# Fitting a helical minibinder to a SUKH-3 immunity protein

The chemical problem at this site on the Corynebacterium SUKH-3 immunity protein is its mixed character. Strands carrying aromatic and basic side chains lie beside loops that are acidic in one place and greasy in another. A binder has to cover nonpolar surface while finding partners for the polar groups it buries.

Target sequence: MEKPNRISSDFYQLLLRSGWYPERKVAKEDLSNDLETFPDEVTDFLREIWGLHVVRETISPLSGLSDAPSYFTSVFEFGEPSSQLWHDPEWENPLDQPLRMFGNQDQRQLLIDHSGRIFIIPDNGDVYFVGGQFYEGLYNLIYGFGARYIVYEDGEFWEEK

The starting binder has 63 residues and makes most of its contacts through helices 1 and 4: MTRKEIREKRPEMREILKEEFKGKTEAEQKEIFEEYAEEYGEEEFIKLLDDSVQRYYFYLKRQ

The predicted pose of the binder on its target:
């Protein structure tokens, strides 16, 4: 997996300020047992970020509904998700591989697959792919509203307009 | 509504909100959001919002 310093200097510094460091790796016992069935690269990535809170203040691009900029404080929490996150008992995983929650950003659930691809589920209930794996996926999640892909029930990815 | 129908209505809802928000303050936009959430029920209304509009809804709700 590509490391943060090879992605962006600002991202690397943000992670450092959040308690991340190059050799950081929490004990395997700190992760839930179900994560032991995931590939080693995925579990290593999760151990590097587990328990971190990343706070970033951004100018919200807004939905295009307002001309004035708004400043958002985004808090990304990596670890077991809060029980206050969105739940839909009719929701079904649209992928042919497991999706595992690994954190939250406000109302968005953060999920990872066996390939290390990063997904979100906002309160509207759709699964979105953020266009990357591991730290590249985290970078896309934290820094941008780049192209988002809705994952349809048949597993096909469609760019959200 | 099916999930496909919901997704297809999101652009329509976005355009409706865009037009209603013209010339409005954030406080007035929050009131518009509250009226829709009351009409549809909050859970059902949120389903009609794309990710960006949903984030703006929760941003204003916290104000």
């Amino acid at each position: 997996m590509e490391k943060p310093n090879r992605i962006s200097s600002d991202f690397y510094q943000l992670l450092l300020r959040s308690g991340w460091y190059p050799e950081r790796k929490v004990a395997k016992e700190d992760l839930s047992n179900d994560l032991e069935t995931f590939p080693d690269e995925v579990t290593d990535f999760l151990r590097e970020i587990w328990g971190l809170h990343v706070v970033r203040e951004t100018i919200s691009p807004l939905s295009g509904l307002s001309d004035a900029p708004s400043y958002f404080t985004s808090v990304f929490e990596f670890g077991e998700p809060s029980s206050q996150l969105w739940h839909d008992p009719e929701w079904e995983n649209p992928l042919d591989q497991p999706l595992r929650m690994f954190g939250n950003q406000d109302q968005r659930q953060l999920l990872i697959d066996h390939s290390g691809r990063i997904f979100i589920i906002p309160d509207n209930g759709d699964v979105y792919f953020v266009g990357g794996q591991f730290y590249e996926g985290l970078y896309n999640l934290i820094y941008g509203f780049g192209a988002r892909y809705i994952v349809y029930e048949d597993g096909e990815f469609w760019e959200e307009k | 509504m099916t999930r496909k129908e919901i997704r297809e209505k999101r652009p329509e809802m976005r355009e409706i909100l865009k037009e209603e928000f013209k010339g409005k303050t954030e406080a007035e936009q929050k009131e518009i959001f509250e009226e829709y959430a009351e009409e549809y029920g909050e859970e059902e209304f949120i389903k009609l919002l794309d990710d960006s509009v949903q984030r703006y809804y929760f941003y204003l709700k916290r104000q």

All structures and outcomes here come from computation, not experiment. Each mutant is built on the current lead and compared with it, beginning with the starting binder.

## F21D and R62Y

Binder F21, in helix 1, rests against target L65, while binder R62, in helix 4, only grazes target D106. The predicted effect on binding is to leave it about as is, so the lead stays. Neither new residue holds a steady contact, suggesting that these positions contribute little at this stage.

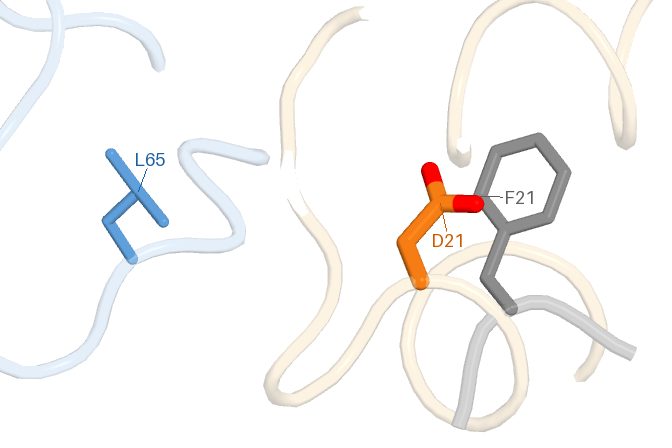
F21D near target L65, with the old side chain gray, the new one orange and the target blue. Throughout, dashed lines are the polar contacts of just the one model drawn; the description keeps to bonds found in a majority of the models.

## R10Y and L17Y

In helix 1, R10 lies against target N124 and forms a salt bridge with D126; L17 brushes target L65. The predicted consequence for complex formation is a large loss. No reliable pose emerges. Tyrosine cannot replace arginine's charge pairing, though added bulk at 17 may also matter.

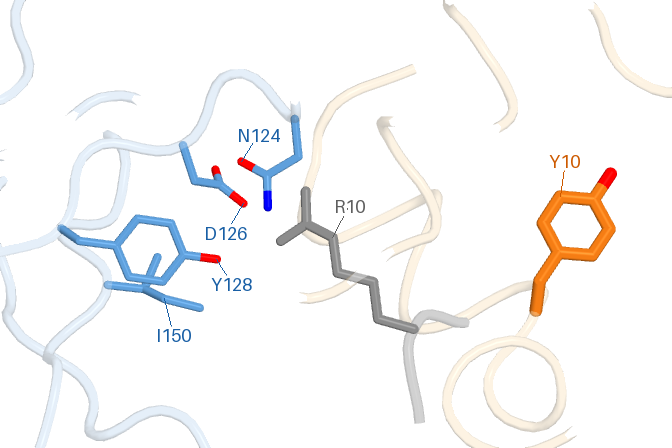
R10Y overlaid on the lead's pose, beside target N124, D126, Y128 and I150.

## E26D and R55Q

E26, in helix 2, hydrogen-bonds to target S70. R55, in helix 4, packs against target F72 and R108, putting two positive charges close together. This mutant is a keeper, predicted to bind better, and becomes the current lead.

D26 hardly reaches S70, but Q55 hydrogen-bonds to target Q105 and R108. Binder R10 also gains hydrogen bonds to target Y128 and the N124 backbone, plus a salt bridge to E160. Replacing repulsion with hydrogen bonding is the plausible explanation, although neither mutation is tested alone.

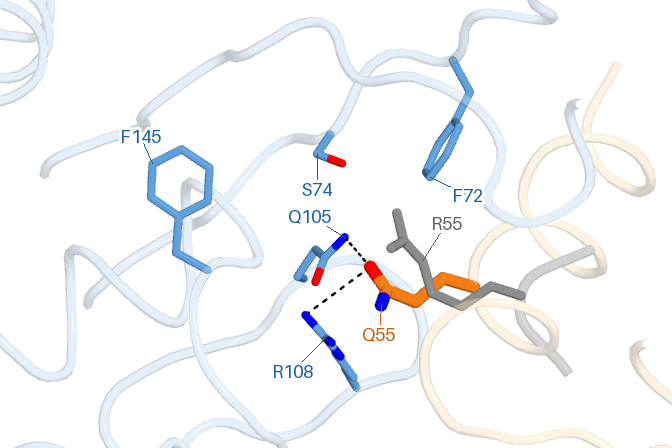
R55Q among target F72, Q105, R108 and F145.

## R3F and R10N

R3, in helix 1, bonds to the target's G125 backbone and pairs with E153. R10 ties together target N124, D126, Y128 and E160. The mutant is likely a poorer binder than the current lead. The pose shifts, F3 settles against target R148, Y149 and W158, and N10 has no steady partner. Binder R7 loses its bridge to target D126 too, so the new aromatic packing apparently cannot repay the lost polar network.

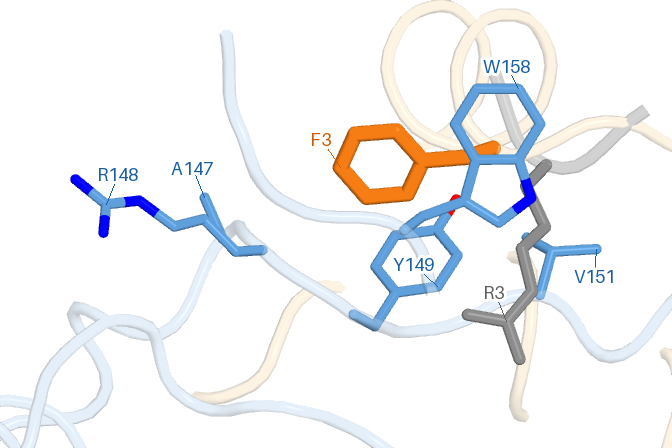
R3F near target R148, Y149 and W158, with the old binder overlaid on the new pose.

## K22Q and L49S

Both positions are in binder loops: K22 skims target D67, and the L49 backbone hydrogen-bonds to target N124. With these mutations, the binder is expected to bind less tightly. Q22 only grazes target G64, and S49 keeps the backbone bond, yet binder R3 and R10 lose polar contacts. The local contacts do not explain this; perhaps leucine supports the binder's own fold.

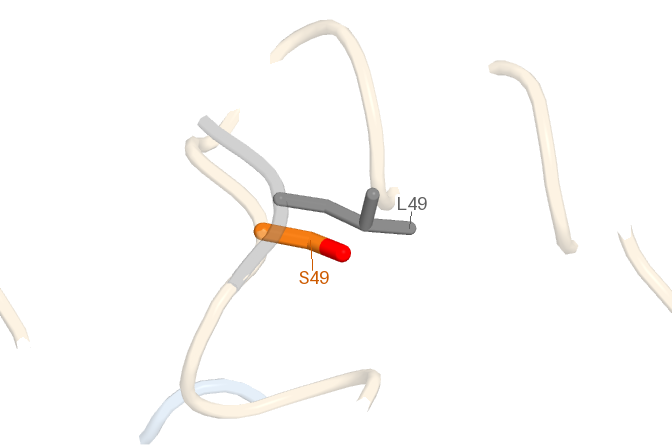
L49S, with no target residue near enough to be drawn.

## L17H and K22A

L17 now packs against target L62, while K22 has only its marginal contact with target D67. The pair likely makes the binder far looser than the current lead. No dependable pose is found. Both histidine and tyrosine at 17 accompany this result, hinting that polar rings suit the spot poorly, but each comes with a second mutation.

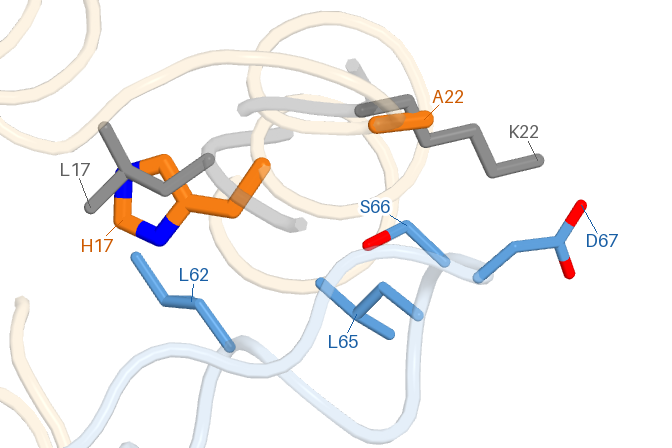
L17H and K22A near target L62, L65, S66 and D67.

## R7V and R10Q

R7, in helix 1, pairs with target D126 and E153 and lies across I150 and Y152. R10 shares D126 as part of its network. Changing both is predicted to weaken binding. The binder moves, leaving V7 just touching target E160 and Q10 just touching Y149. Short, neutral side chains presumably lack the reach and charge to hold this acidic patch.

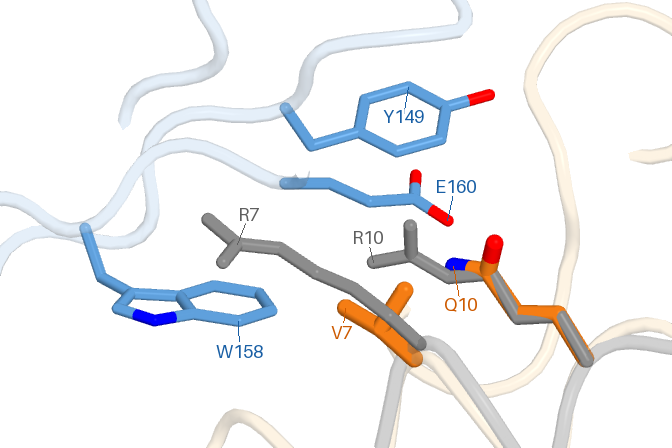
R7V and R10Q near target Y149, W158 and E160, with the old binder overlaid on the new pose.

## G23F and D51M

Loop residue G23 brushes target D67. D51, in helix 4, forms salt bridges with target R108 and R148 and packs against Y128. For complex formation, the computed result is a large loss, with no trustworthy pose. Methionine would leave two target arginines without their counter-charge, and replacing a loop glycine could also strain the binder.

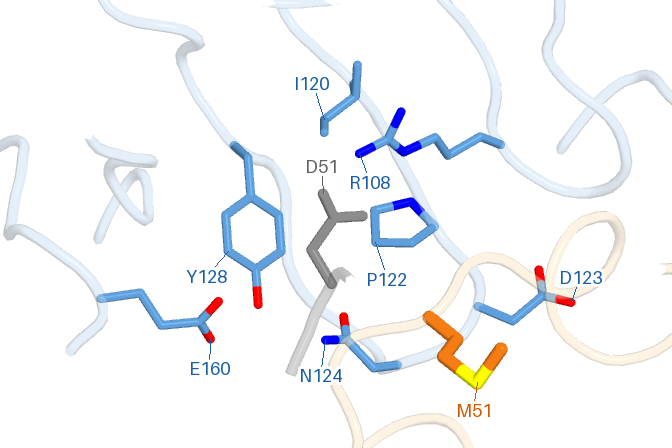
D51M overlaid on the lead's pose, among target R108, I120, P122 and Y128.

## R10K and R14M

R10 holds its network around target D126, and R14, a helical turn along, hydrogen-bonds to the target's P61 backbone. This one is a drop, predicted to bind far worse. In a shifted pose, K10 merely grazes target R148 and M14 grazes L62. Keeping the charge at 10 is not enough here, possibly because lysine cannot bridge several partners as arginine does. The change at 14 may contribute as well.

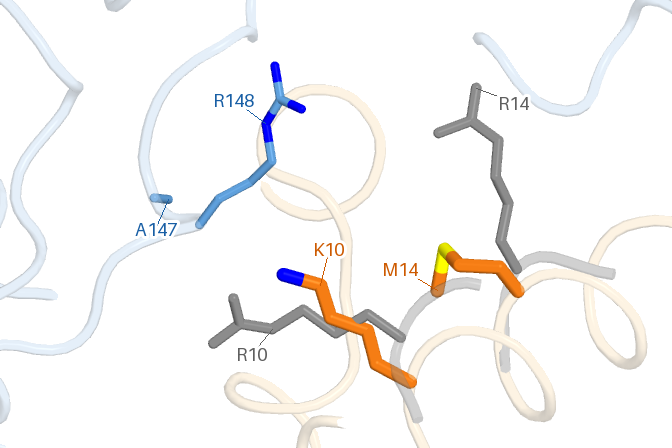
R10K and R14M near target A147 and R148, with the old binder overlaid on the new pose.

## Y56R and F58N

In helix 4, Y56 covers target S60, P61 and F72, and F58 lies against target Q107 and D123. The result is likely a poorer binder than the current lead. R56 touches target L62 and hydrogen-bonds to S70 and the Y71 backbone, while N58 bonds to target D123. Binder L17 and K18 come off target L62. The added hydrogen bonds seem not to compensate for the lost packing.

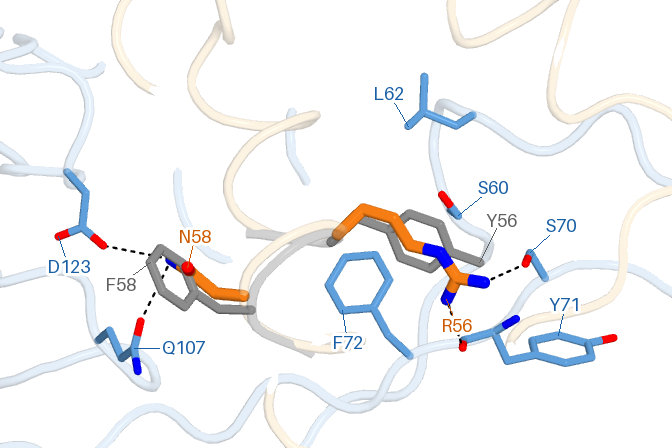
Y56R and F58N near target S70, Y71, F72, Q107 and D123.

## F21K and S52Y

F21 now sits against target L62, and S52, in helix 4, against target P61. Binding is expected to be less tight with these mutations. K21 touches target L62 and L65 and bonds to the L62 backbone; Y52 keeps P61 and reaches the target's G144 backbone. However, binder R14, L17 and Q29 lose contacts. Since an earlier mutant tolerates losing F21, the bulk at 52 may be disturbing the fit.

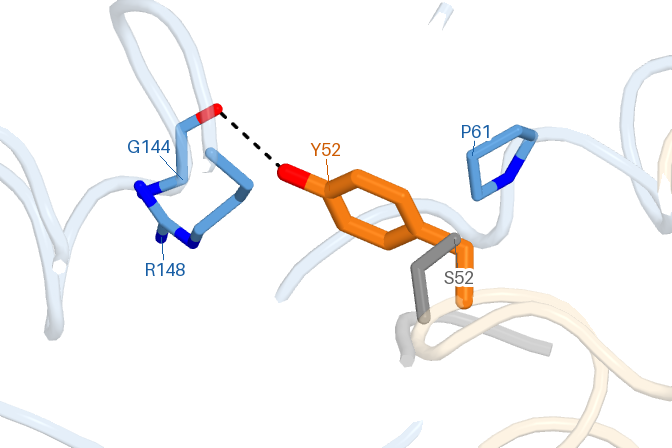
S52Y beside target P61, G144 and R148.

## Q55E and Y56R

Q55 hydrogen-bonds to target Q105 and R108, and Y56 covers the target's P61 and F72 patch. These mutations likely make the binder much looser than the current lead. E55 packs on target F72 and gains a salt bridge to R108 but gives up Q105, while R56 keeps only a bond to target S70. An attractive charge pair does not rescue the mutant, perhaps because the nonpolar patch again loses its cover from 56.

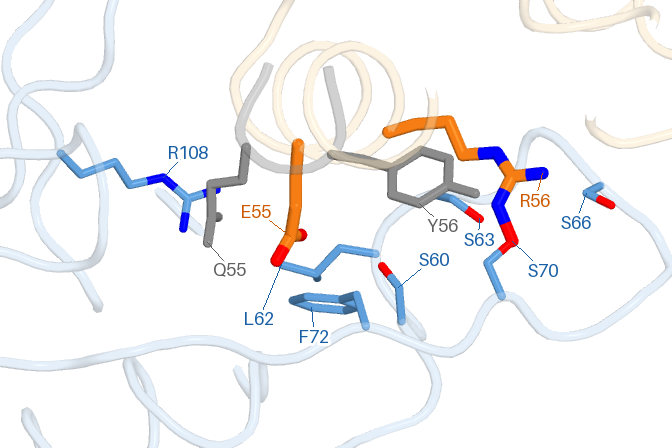
Q55E and Y56R near target L62, S70, F72 and R108.

## D51W and V53Y

D51 pairs with target R108 and R148, while V53, also in helix 4, nestles against target P61 and L62. The modelled effect is to weaken binding greatly, and no convincing pose remains. Two large rings probably crowd the surface while removing the charge that those arginines need.

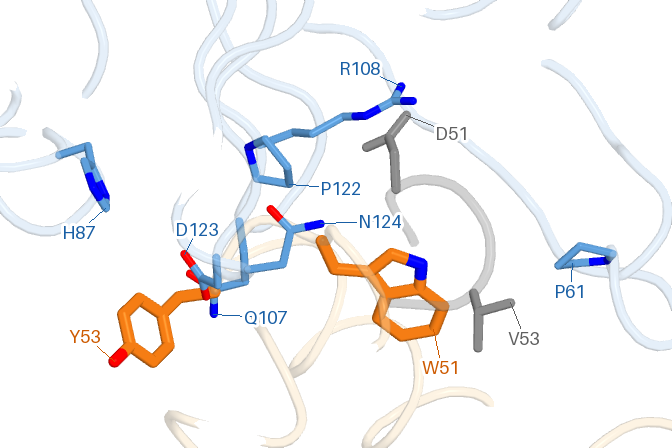
D51W and V53Y overlaid on the lead's pose, near target P61, R108, P122 and N124.

## R3M and F58Y

R3 contacts the target's G125 backbone and E153; F58 packs against target Q107 and D123. The predicted consequence for the complex is a gain, and this mutant becomes the current lead.

M3 rests on target G125, so the salt bridge at 3 appears dispensable. Y58 retains the ring's packing and adds a hydrogen bond to target D123. Tyrosine thus offers both features where asparagine offers just the bond, though the credit cannot be divided between these mutations.

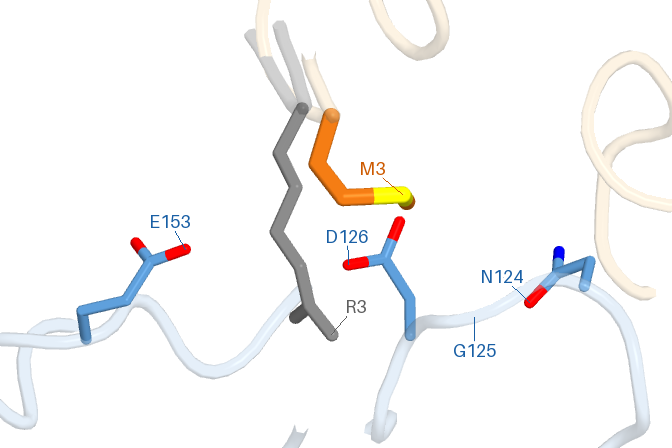
R3M near target N124, G125, D126 and E153.

## R14Q and D51F

R14 bonds to the target's P61 backbone, and D51 bridges target R108 and R148. This mutant is dropped, with far worse predicted binding and no reliable pose. A third nonpolar replacement at 51 gives the same picture, pointing to the missing carboxylate, although R14Q may share responsibility.

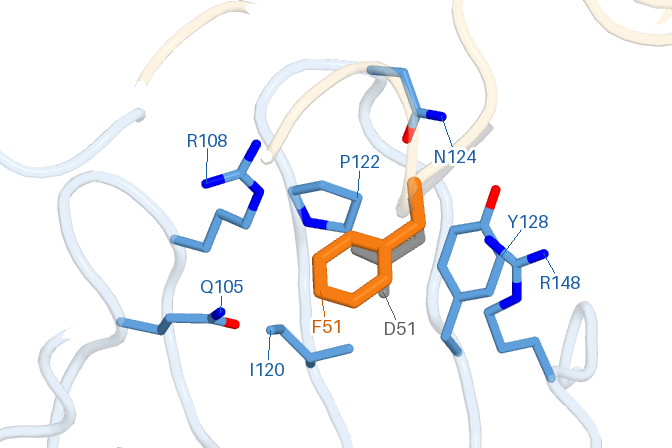
D51F among target R108, I120, P122, Y128 and R148.

## K47S and D51R

K47, in helix 3, makes glancing contact with target N124, while D51 holds the two target arginines. The mutant is likely a far poorer binder than the current lead. S47 hydrogen-bonds to N124, but the pose shifts and binder R7 loses target D126. R51 makes backbone hydrogen bonds with target R108 and E160, yet places its charge beside R148. Turning attraction into repulsion is the likely cost.

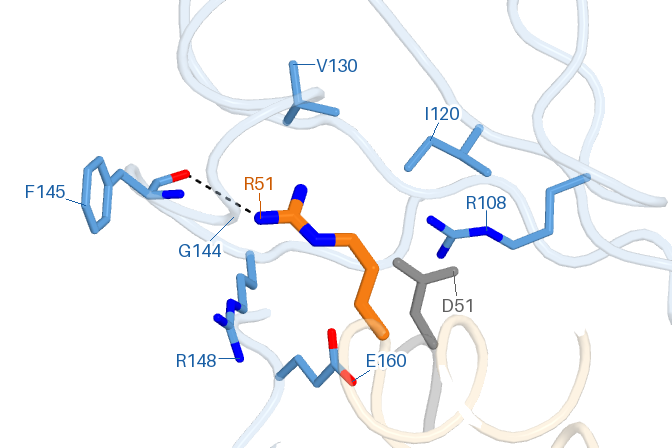
D51R near target R108, R148 and E160.

## Q29R and Q54N

Q29, in helix 2, hydrogen-bonds to target S70, and Q54, in helix 4, lies against target P122. With this pair, the binder is expected to bind about as tightly, so the lead is unchanged. R29 bonds to target S66 and pairs with D67; N54 bonds to target Q107 and D123. Meanwhile binder R14, L17 and K18 lose their hold on the target's P61 and L62, which may cancel the gains.

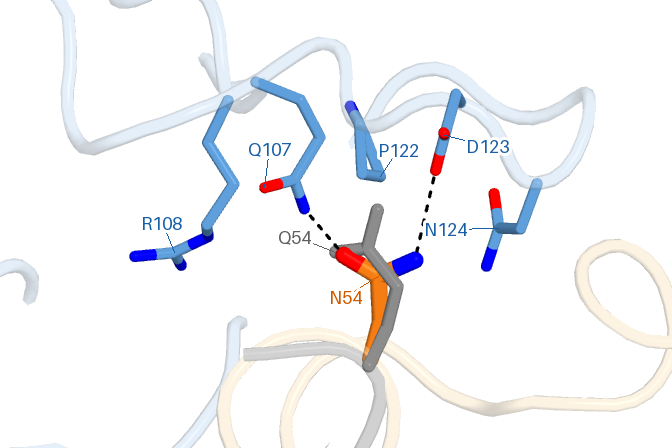
Q54N among target Q107, P122, D123 and N124.

## Q54L and Y56V

Q54 rests on target P122, and Y56 spreads over target S60, P61 and F72. These mutations likely make the binder tighter than the current lead, and both are carried forward.

L54 packs against target P122 and N124, while the smaller V56 still covers P61 and F72. Binder D51 gains packing against target I120 and P122, and Y58 reaches D106. Compact nonpolar side chains may let helix 4 seat more closely, outweighing the hydrogen bonds lost by binder R14 and Q29. Neither mutation is isolated.

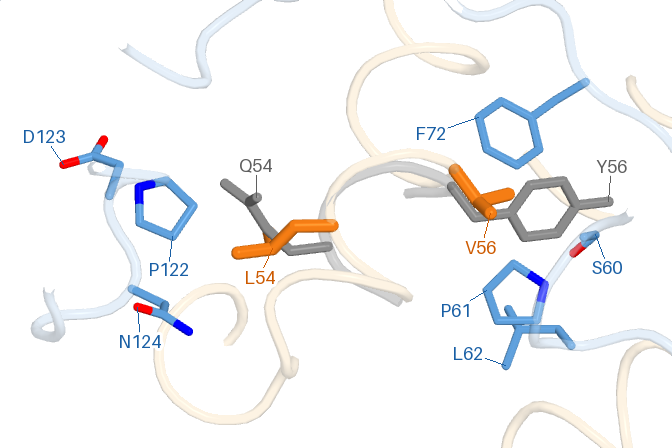
Q54L and Y56V near target P61, F72, P122 and N124.

## R14S and Q29Y

R14 now only skims target P61 and L62, and Q29 hardly reaches target S70. The predicted effect is a large weakening of binding. S14 has no steady contact, and Y29 packs against target L62, which binder L17 and K18 both lose. Binder D50 ends up near the like charge of target E160, and R10 loses its bond to Y128. The ring may displace helix 1, or R14 may matter more than its sparse contacts suggest.

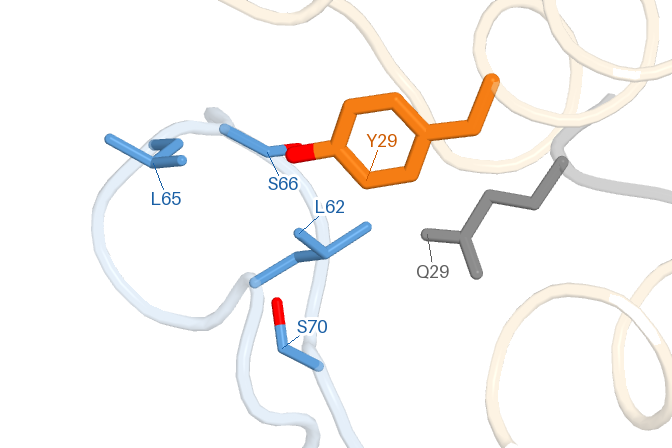
Q29Y near target L62, L65, S66 and S70.

## What this target wants

The best design carries R3M, E26D, Q54L, R55Q, Y56V and F58Y. It has a confidently modelled interface and is predicted to bind far better than the start.

Final sequence: MTMKEIREKRPEMREILKEEFKGKTDAEQKEIFEEYAEEYGEEEFIKLLDDSVLQVYYYLKRQ

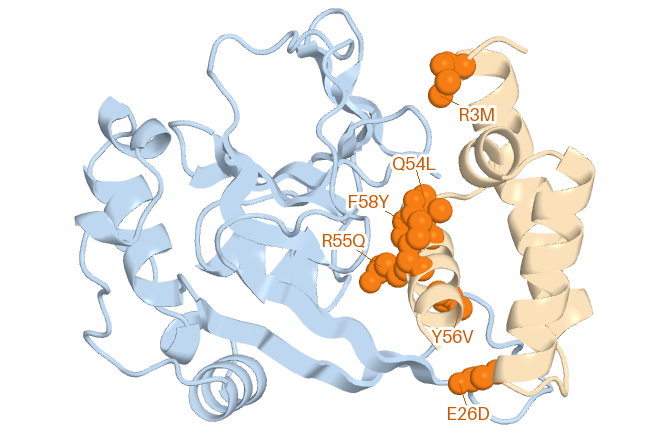
The final complex, with the target pale blue, the binder pale orange and the side chains that differ from the start as orange spheres.

Because the mutations come in pairs, the preferences at single positions are inferences. The predictions favor two charged anchors: binder R7 and R10 against the target's acidic patch around D126, and binder D51 against target R108 and R148. Every mutant that replaces one of these three has weaker predicted binding, even with lysine at 10.

Along helix 4, they favor leucine at 54 against target P122, neutral glutamine at 55 beside Q105 and R108, and valine at 56 over P61 and F72. Position 58 suits tyrosine, which can both pack and hydrogen-bond. Binder L17 and V53 give target L62 nonpolar company, and position 3 accepts methionine. R14 and L49 are worth retaining, though their contacts do not fully explain why.

The predictions argue against positive charge beside the target's arginines, arginine at 56, and bulky rings at 17, 29 or 51 to 53. Above all, they disfavor adding a local contact at the expense of the charged anchors or the packing around target P61, L62 and F72.